Substitutions in an antibody Fv against ImmR

The starting design is an antibody Fv modelled against ImmR, a helix-turn-helix transcriptional regulator from Bacteroidota. All structures and binding outcomes here come from computation, not experimental measurement.

Target sequence: METQALKELGRIIREKREEKGLTQIEVADKAELDRNYIGMVERGERNPSYLSLIKIAKGLNITVDQLIKP

Starting design: VH: QVQLQESGPGLVKPSETLSLTCSVSGASSSRPIWIWIRQPAGKGLEWIGRFHYRAAPAYNPSLRSRVTMSVDTSKNQFSLKLTSVTAADTAVYYCARLEYYKSYGKSETYWGQGTLVTVSS VL: DIQMTQSPATLSASVGDRVSITCRASQSVDEYLAWYQQKPGKAPKLLIYKAKTLQSGVPSRFSGSGSGSEFTLTISSLQPDDFAIYYCQQTDSGLYTFGQGTKVEIK

Here is the predicted structure of the unmutated complex.
């Protein structure tokens, strides 16, 4: 289901962010995204575009493939 | 104009708890990231920890077992407690406040003037 | 955790000189590096963030370069106000580790 996929993406992003010891706002700043955006994505409330995923991965200093798990 | 001021006792006895408070005036953001940093005389800066109400606190691993931080939002005050102090904890202690602006992803860091805490009998 | 190493520890220079300070990270921090200036008895002042972006109000003679694990702060023409201690800081992880500092002093 689409909702399940967005929740799983959000879980992966939260996991990577917490491994870095960063807040959602810190990642948003690094990714040059709105301060609330990381939180919304982590909760499964947004379907980020591919370009937004690139920005999130950049902000976490990881590659996009680390966010995309089957 | 955002201004930060550290306060607390300047002298603490060994084995006791160091307690500091950072008061803020002129703040433009309601929910910043709060930071404590210290600097022993003639030495470099040591990050102590970070607090944000929407995240678990992060602490320097070398200090983690002895550090507690808290925020009193009604008084706009940020506090540090460091337990079981020794002479090695003698330093100038700075509070800092990192504010994020929605547009441009821009941030600004504000520092207090610093307060010397001496650990001595 | 990420260790930050600065070189040199002390740099002697004259007014007007071009000076450079190097900072190395024990692992890649991408562009997430800041530079601070500290004068005696004063709190540190942010000069540069995200490796290359000049903080508002900082003179243009300051510049940053580098990415990954090696970074450089350059002062193009040293001024009397620039004699201070300089610190790099990684901002990739939430520990925000500082380098040990570089003292720039008058020759």
């Amino acid at each position: 289901m689409e909702t399940q996929a967005l929740k799983e993406l959000g879980r992966i992003i939260r996991e990577k962010r917490e491994e870095k010891g960063l807040t959602q706002i810190e990642v948003a700043d690094k990714a040059e995204l709105d301060r609330n955006y990381i939180g919304m994505v982590e909760r499964g409330e947004r379907n980020p575009s591919y370009l937004s995923l690139i920005k999130i991965a950049k902000g976490l200093n990881i590659t996009v493939d680390q966010l995309i798990k089957p | 104009q955002v201004q930060l001021q550290e306060s607390g006792p300047g002298l603490v006895k060994p084995s006791e708890t160091l307690s500091l408070t950072c008061s803020v005036s002129g703040a433009s953001s309601s929910r910043p990231i709060w930071i404590w940093i210290r600097q022993p005389a003639g030495k470099g800066l040591e990050w102590i920890g970070r607090f944000h109400y929407r995240a678990a606190p992060a602490y320097n691993p070398s200090l983690r077992s002895r550090v507690t931080m808290s925020v009193d939002t009604s008084k706009n005050q940020f506090s540090l407690k460091l337990t079981s102090v020794t002479a090695a904890d003698t330093a100038v202690y700075y509070c800092a406040r990192l504010e994020y602006y929605k547009s441009y992803g821009k941030s600004e860091t504000y520092w207090g003037q610093g307060t010397l805490v001496t650990v001595s009998s | 955790d990420i260790q930050m190493t600065q070189s040199p520890a002390t740099l002697s220079a004259s007014v007007g000189d071009r000076v450079s300070i190097t900072c190395r990270a024990s692992q890649s921090v991408d562009e997430y590096l800041a530079w601070y200036q500290q004068k005696p008895g004063k709190a540190p002042k942010l000069l540069i963030y995200k490796a290359k972006t000049l903080q508002s109000g900082v003179p243009s003679r300051f510049s940053g370069s580098g990415s990954g694990s090696e970074f450089t702060l350059t002062i193009s023409s040293l001024q009397p106000d620039d004699f201070a201690i300089y610190y790099c800081q990684q901002t990739d992880s939430g520990l925000y580790t500082f380098g040990q500092g570089t003292k720039v002093e008058i020759k």

Numbering is sequential along each chain, and residues not marked heavy or light belong to the target. The heavy chain sits over the T23 loop and the helix carrying I25, E26 and D29. The light chain reaches K20, K30, E32, K58 and N61, largely through salt bridges and hydrogen bonds. Each step is compared with the current lead, initially this design.

Light D92E is predicted to diminish binding sharply. In CDR-L3, the aspartate forms a salt bridge with K20 and both packs against and hydrogen-bonds to N61. Glutamate leaves no reliable binding pose. The charge is unchanged, so the extra methylene probably misplaces the carboxylate between these partners.

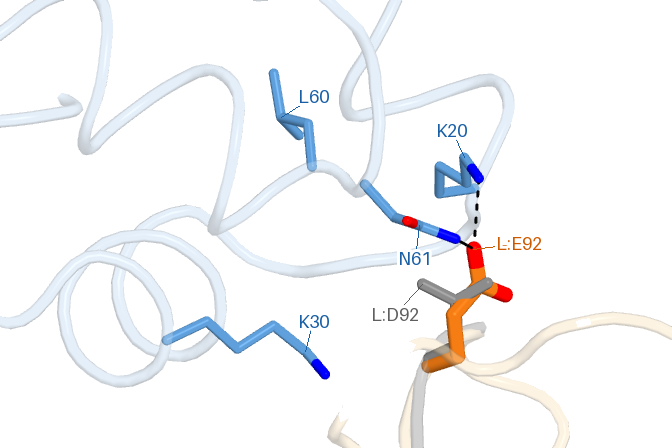
Light D92E beside K20, K30 and N61, with the old side chain gray, the new one orange and target residues blue. In every panel, a dashed line is a polar contact in that particular model; the discussion ignores those that don't recur across predictions.

With heavy R50M, the modelled interface deteriorates badly. This CDR-H2 arginine pairs with E26 and donates a hydrogen bond to the G21 backbone. Methionine is long but offers neither a charge nor a donor, which may explain why the complex cannot be placed with confidence.

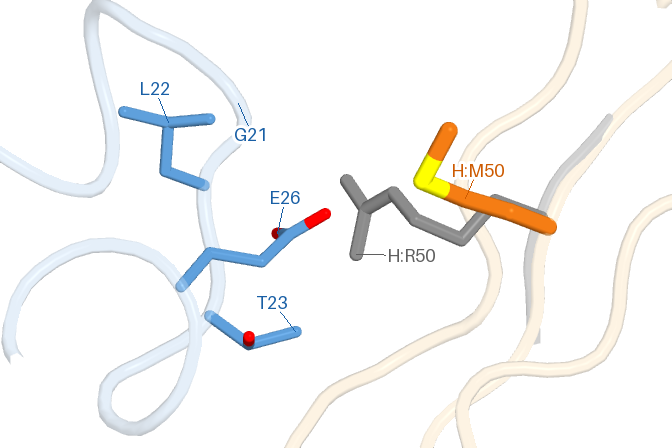
Heavy R50M, laid onto the earlier pose, near G21 and E26.

Light Y32E makes the modelled interaction much weaker. The CDR-L1 tyrosine lies against K30 and K58 and hydrogen-bonds to the K58 backbone. Glutamate might seem suited to two lysines, yet its pose is uncertain, suggesting that broad contact with their hydrocarbon stems matters more than another charge.

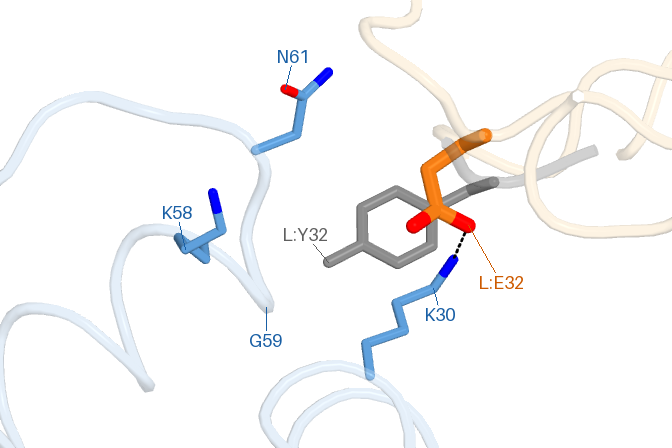
Light Y32E beside K30 and K58.

Light Y32R is predicted to be harmful. Arginine packs on K30 and G59 and hydrogen-bonds to the K58 and G59 backbones, but brings positive charge close to K30. Light E31 also loses its salt bridge to K58, and light D30 its packing on N61. Repulsion and these losses plausibly outweigh the added bonding.

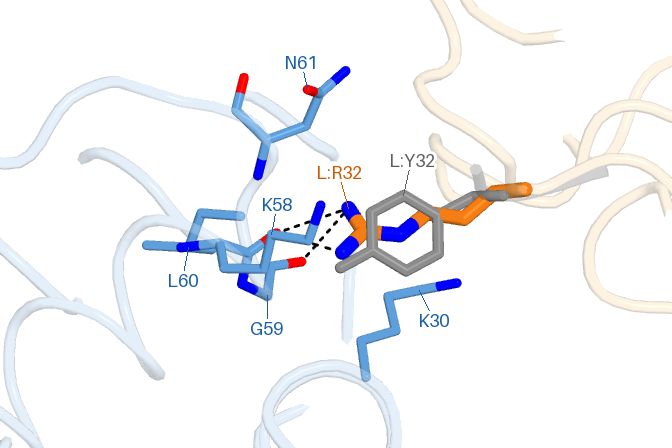
Light Y32R among K30, K58 and G59.

The modelled interface deteriorates severely with heavy R50T + light K50S + light G94T, and no dependable pose emerges. The set removes the arginine that pairs with E26 and the CDR-L2 lysine that bonds to E32 and the D29 backbone. It also adds a branched side chain where light G94 meets the K20 backbone. Their effects cannot be separated.

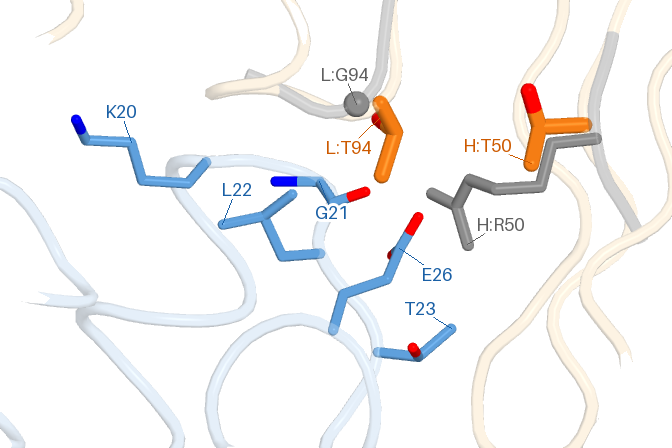
Heavy R50T and light G94T, laid onto the earlier pose, near K20, G21 and E26.

Light G94L is predicted to be harmless, ranking about level with the current lead. The backbone hydrogen bond to K20 survives and leucine packs on G21, while light S93 settles against K20 and light Y96 against L22. The extra contact brings no clear benefit, so glycine stays.

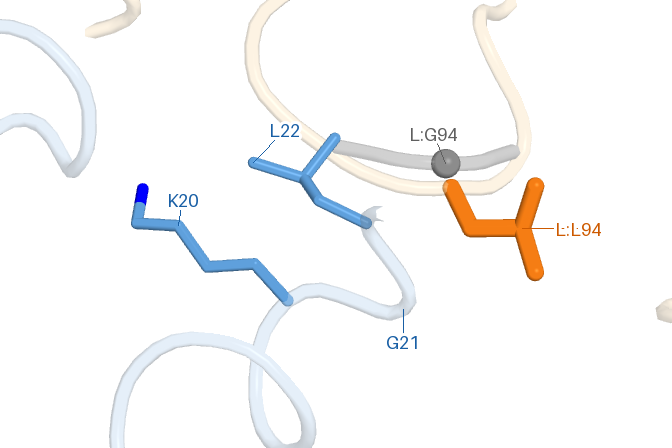
Light G94L beside K20, G21 and L22.

Heavy S107I is predicted to boost binding and enters the current lead. The CDR-H3 serine only grazes D29, whereas isoleucine packs on both E26 and D29. These acids sit about a helical turn apart, and their carbon stems likely offer a surface for a nonpolar group. The gain comes despite heavy R50 losing its hydrogen bond to G21.

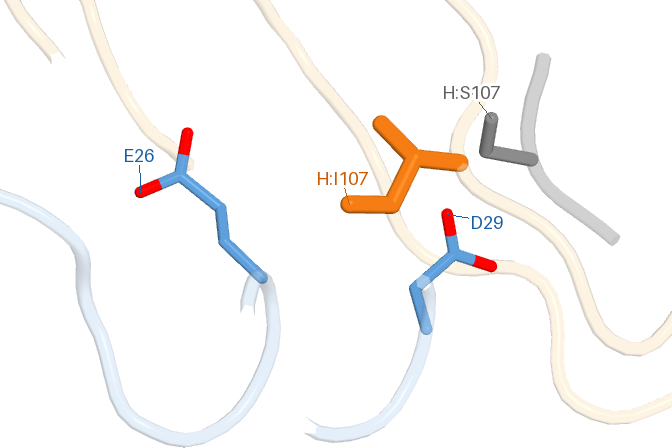
Heavy S107I against E26 and D29.

Light D92E, tried on this new background, makes the modelled interaction far weaker. Aspartate engages K20 and N61 here too, and glutamate again yields no trustworthy pose. The repeat supports a strict length requirement.

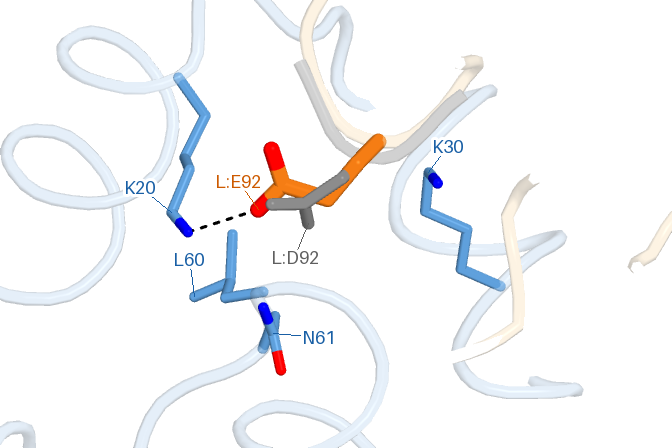
Light D92E on the updated design, near K20 and N61.

Heavy R50F + heavy G105P + light S93G is predicted to be very harmful, leaving the pose unresolved. Heavy G105 only brushes D29, as light S93 does K20 and L22, but changing them could alter loop shape. Phenylalanine cannot replace the salt bridge to E26, a likely contributor given the methionine result.

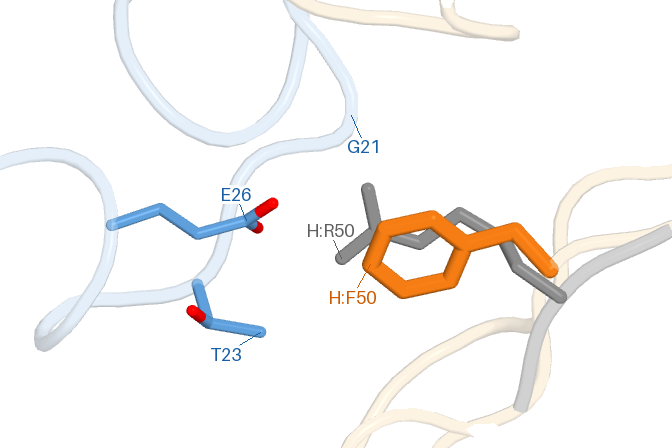
Heavy R50F, laid onto the earlier pose, near G21, T23 and E26.

With light E31W, the modelled interaction gets much weaker. The CDR-L1 glutamate forms a salt bridge with K58, while the tryptophan variant has no convincing placement. Lost charge pairing, added bulk or both could be responsible.

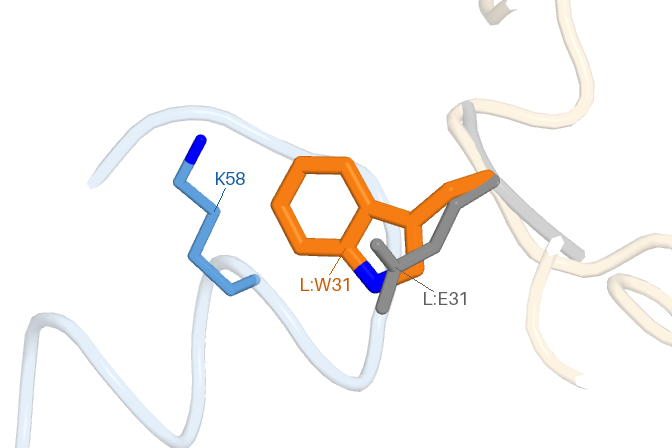
Light E31W beside K58.

The modelled interface improves with light Y32W, which is carried forward. Tyrosine in the current lead packs on K30, and tryptophan extends that contact across K58 and G59 while keeping the hydrogen bond to the K58 backbone. Light D30 and light E31 now pack on K58, and the light D92 backbone bonds to K30. Taken with the glutamate and arginine results, this suggests a site for a broad, neutral ring.

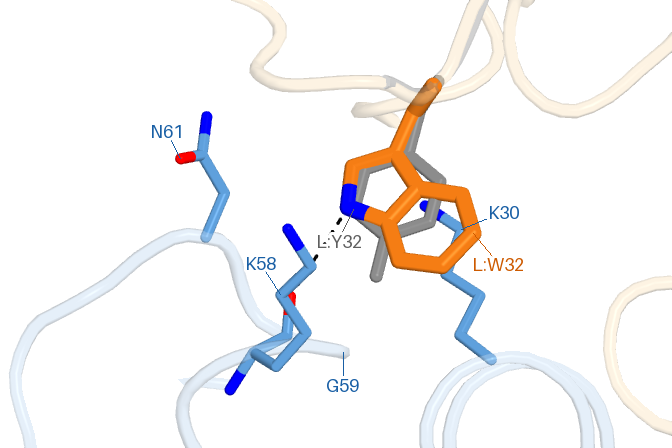
Light Y32W against K30, K58 and G59.

Heavy S29R + heavy Y100T + light K50I is predicted to diminish binding greatly. Heavy position 29 makes no lasting contact with either side chain. Threonine at heavy 100 gains a hydrogen bond to D29 but gives up the tyrosine's packing on I25, and isoleucine at light 50 loses the salt bridge to E32. Near K58, light E31 gains a salt bridge and light D30 loses packing. The losses at I25 and E32 are plausible causes, though neither is isolated.

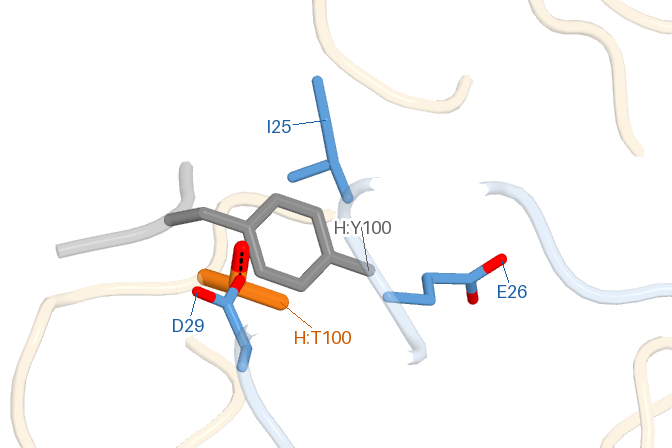
Heavy Y100T near I25, E26 and D29.

Heavy A55V + heavy Y101Q + light G94A makes the modelled interaction much stronger, and all three join the current lead. Valine in CDR-H2 turns a glancing contact with T23 into packing. Alanine keeps the backbone bond to K20 and rests on G21, while heavy position 101 has no persistent contact before or after. Elsewhere, heavy I107 gains a backbone hydrogen bond to D29, light E31 pairs with K58, and light S93 takes over packing on K20 from light D92. A closer fit against the target loop may help, but no single substitution can be credited.

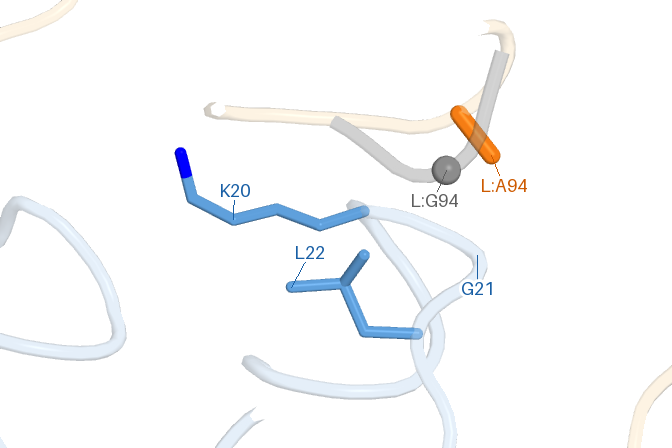
Light G94A beside K20, G21 and L22.

The modelled interface deteriorates with heavy I107V. Isoleucine packs on I25, E26 and D29 and bonds to D29 through its backbone, whereas valine holds no stable contact. Heavy Y100 gains packing on E26 and D29 but leaves R35. Like serine, valine appears too short to cover this helix face.

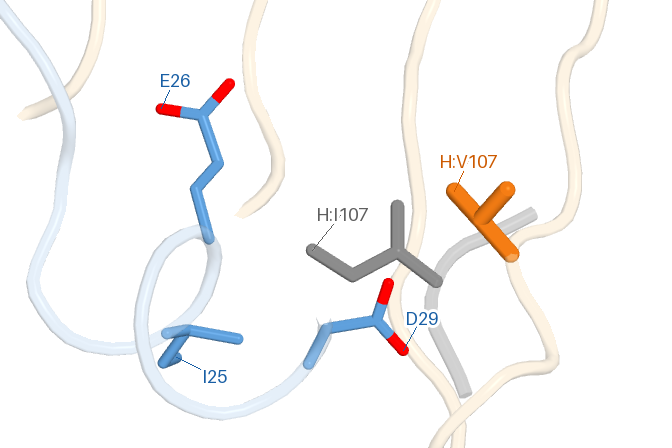
Heavy I107V near I25, E26 and D29.

Heavy R50V is predicted to be strongly harmful. In the current lead, arginine again bonds to both E26 and the G21 backbone. Valine can make neither bond and gives no credible pose, consistent with a need for a long, positive side chain.

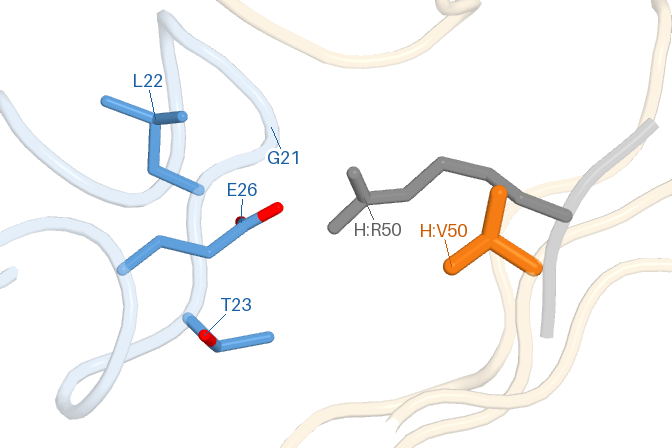
Heavy R50V near G21 and E26.

With light A94L, the modelled interaction gets weaker. Both residues bond to the K20 backbone and pack on G21, so the contacts do not explain the difference. Since leucine only matched glycine earlier, bulk beyond a methyl group seems to bring no advantage.

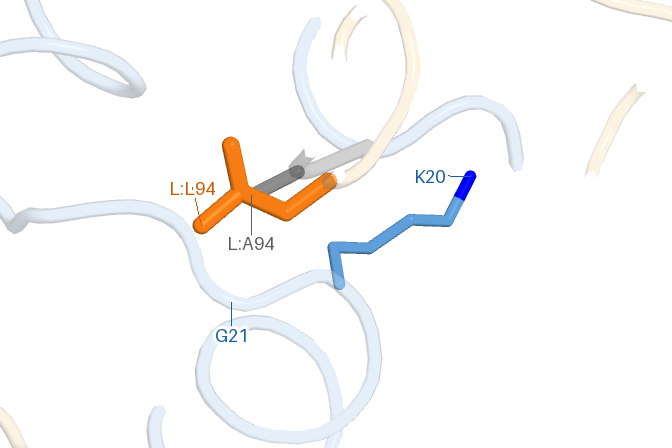
Light A94L beside K20 and G21.

Light T91W is predicted to diminish binding. This CDR-L3 position keeps its backbone hydrogen bond to K30 and adds packing there, but light W32 loses contact with G59 and light Y96 with L22. A second large ring near K30 may crowd its neighbours.

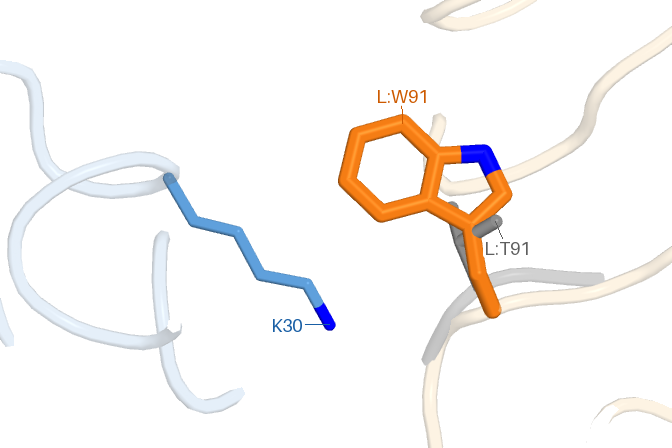
Light T91W beside K30.

The best design overall carries heavy A55V + heavy Y101Q + heavy S107I + light Y32W + light G94A. Its modelled interface is confidently placed and greatly improved over the start.

Final design: VH: QVQLQESGPGLVKPSETLSLTCSVSGASSSRPIWIWIRQPAGKGLEWIGRFHYRVAPAYNPSLRSRVTMSVDTSKNQFSLKLTSVTAADTAVYYCARLEYQKSYGKIETYWGQGTLVTVSS VL: DIQMTQSPATLSASVGDRVSITCRASQSVDEWLAWYQQKPGKAPKLLIYKAKTLQSGVPSRFSGSGSGSEFTLTISSLQPDDFAIYYCQQTDSALYTFGQGTKVEIK

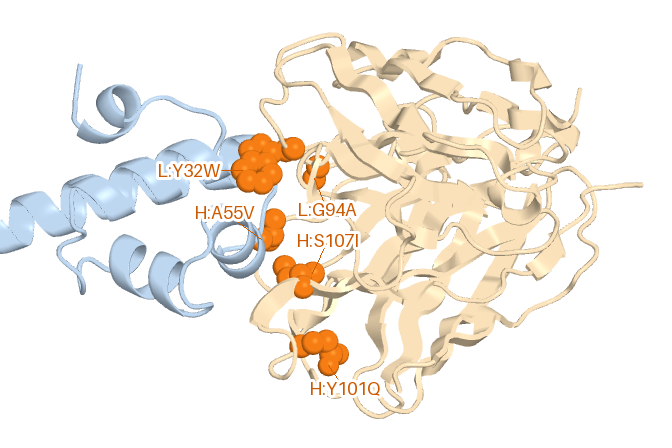
The final complex, with the target pale blue, the binder pale orange and side chains that differ from the start as orange spheres.

Against this target, the predictions favor well-placed charges surrounded by fitted packing. The charged anchors are arginine at heavy 50 for E26, aspartate at light 92 for K20 and N61, and glutamate at light 31 for K58. Lysine at light 50 and tyrosine at heavy 100 also look worth keeping, though they were only changed in combination.

For packing, the predictions favor isoleucine at heavy 107 over I25, E26 and D29, and tryptophan at light 32 across K30, K58 and G59. Valine at heavy 55 and alanine at light 94 appear to suit the G21 to T23 loop, with support from a combined step. They argue against neutralizing the anchors, lengthening light 92, shortening heavy 107, placing either charge at light 32, or adding large side chains at light 91 and light 94.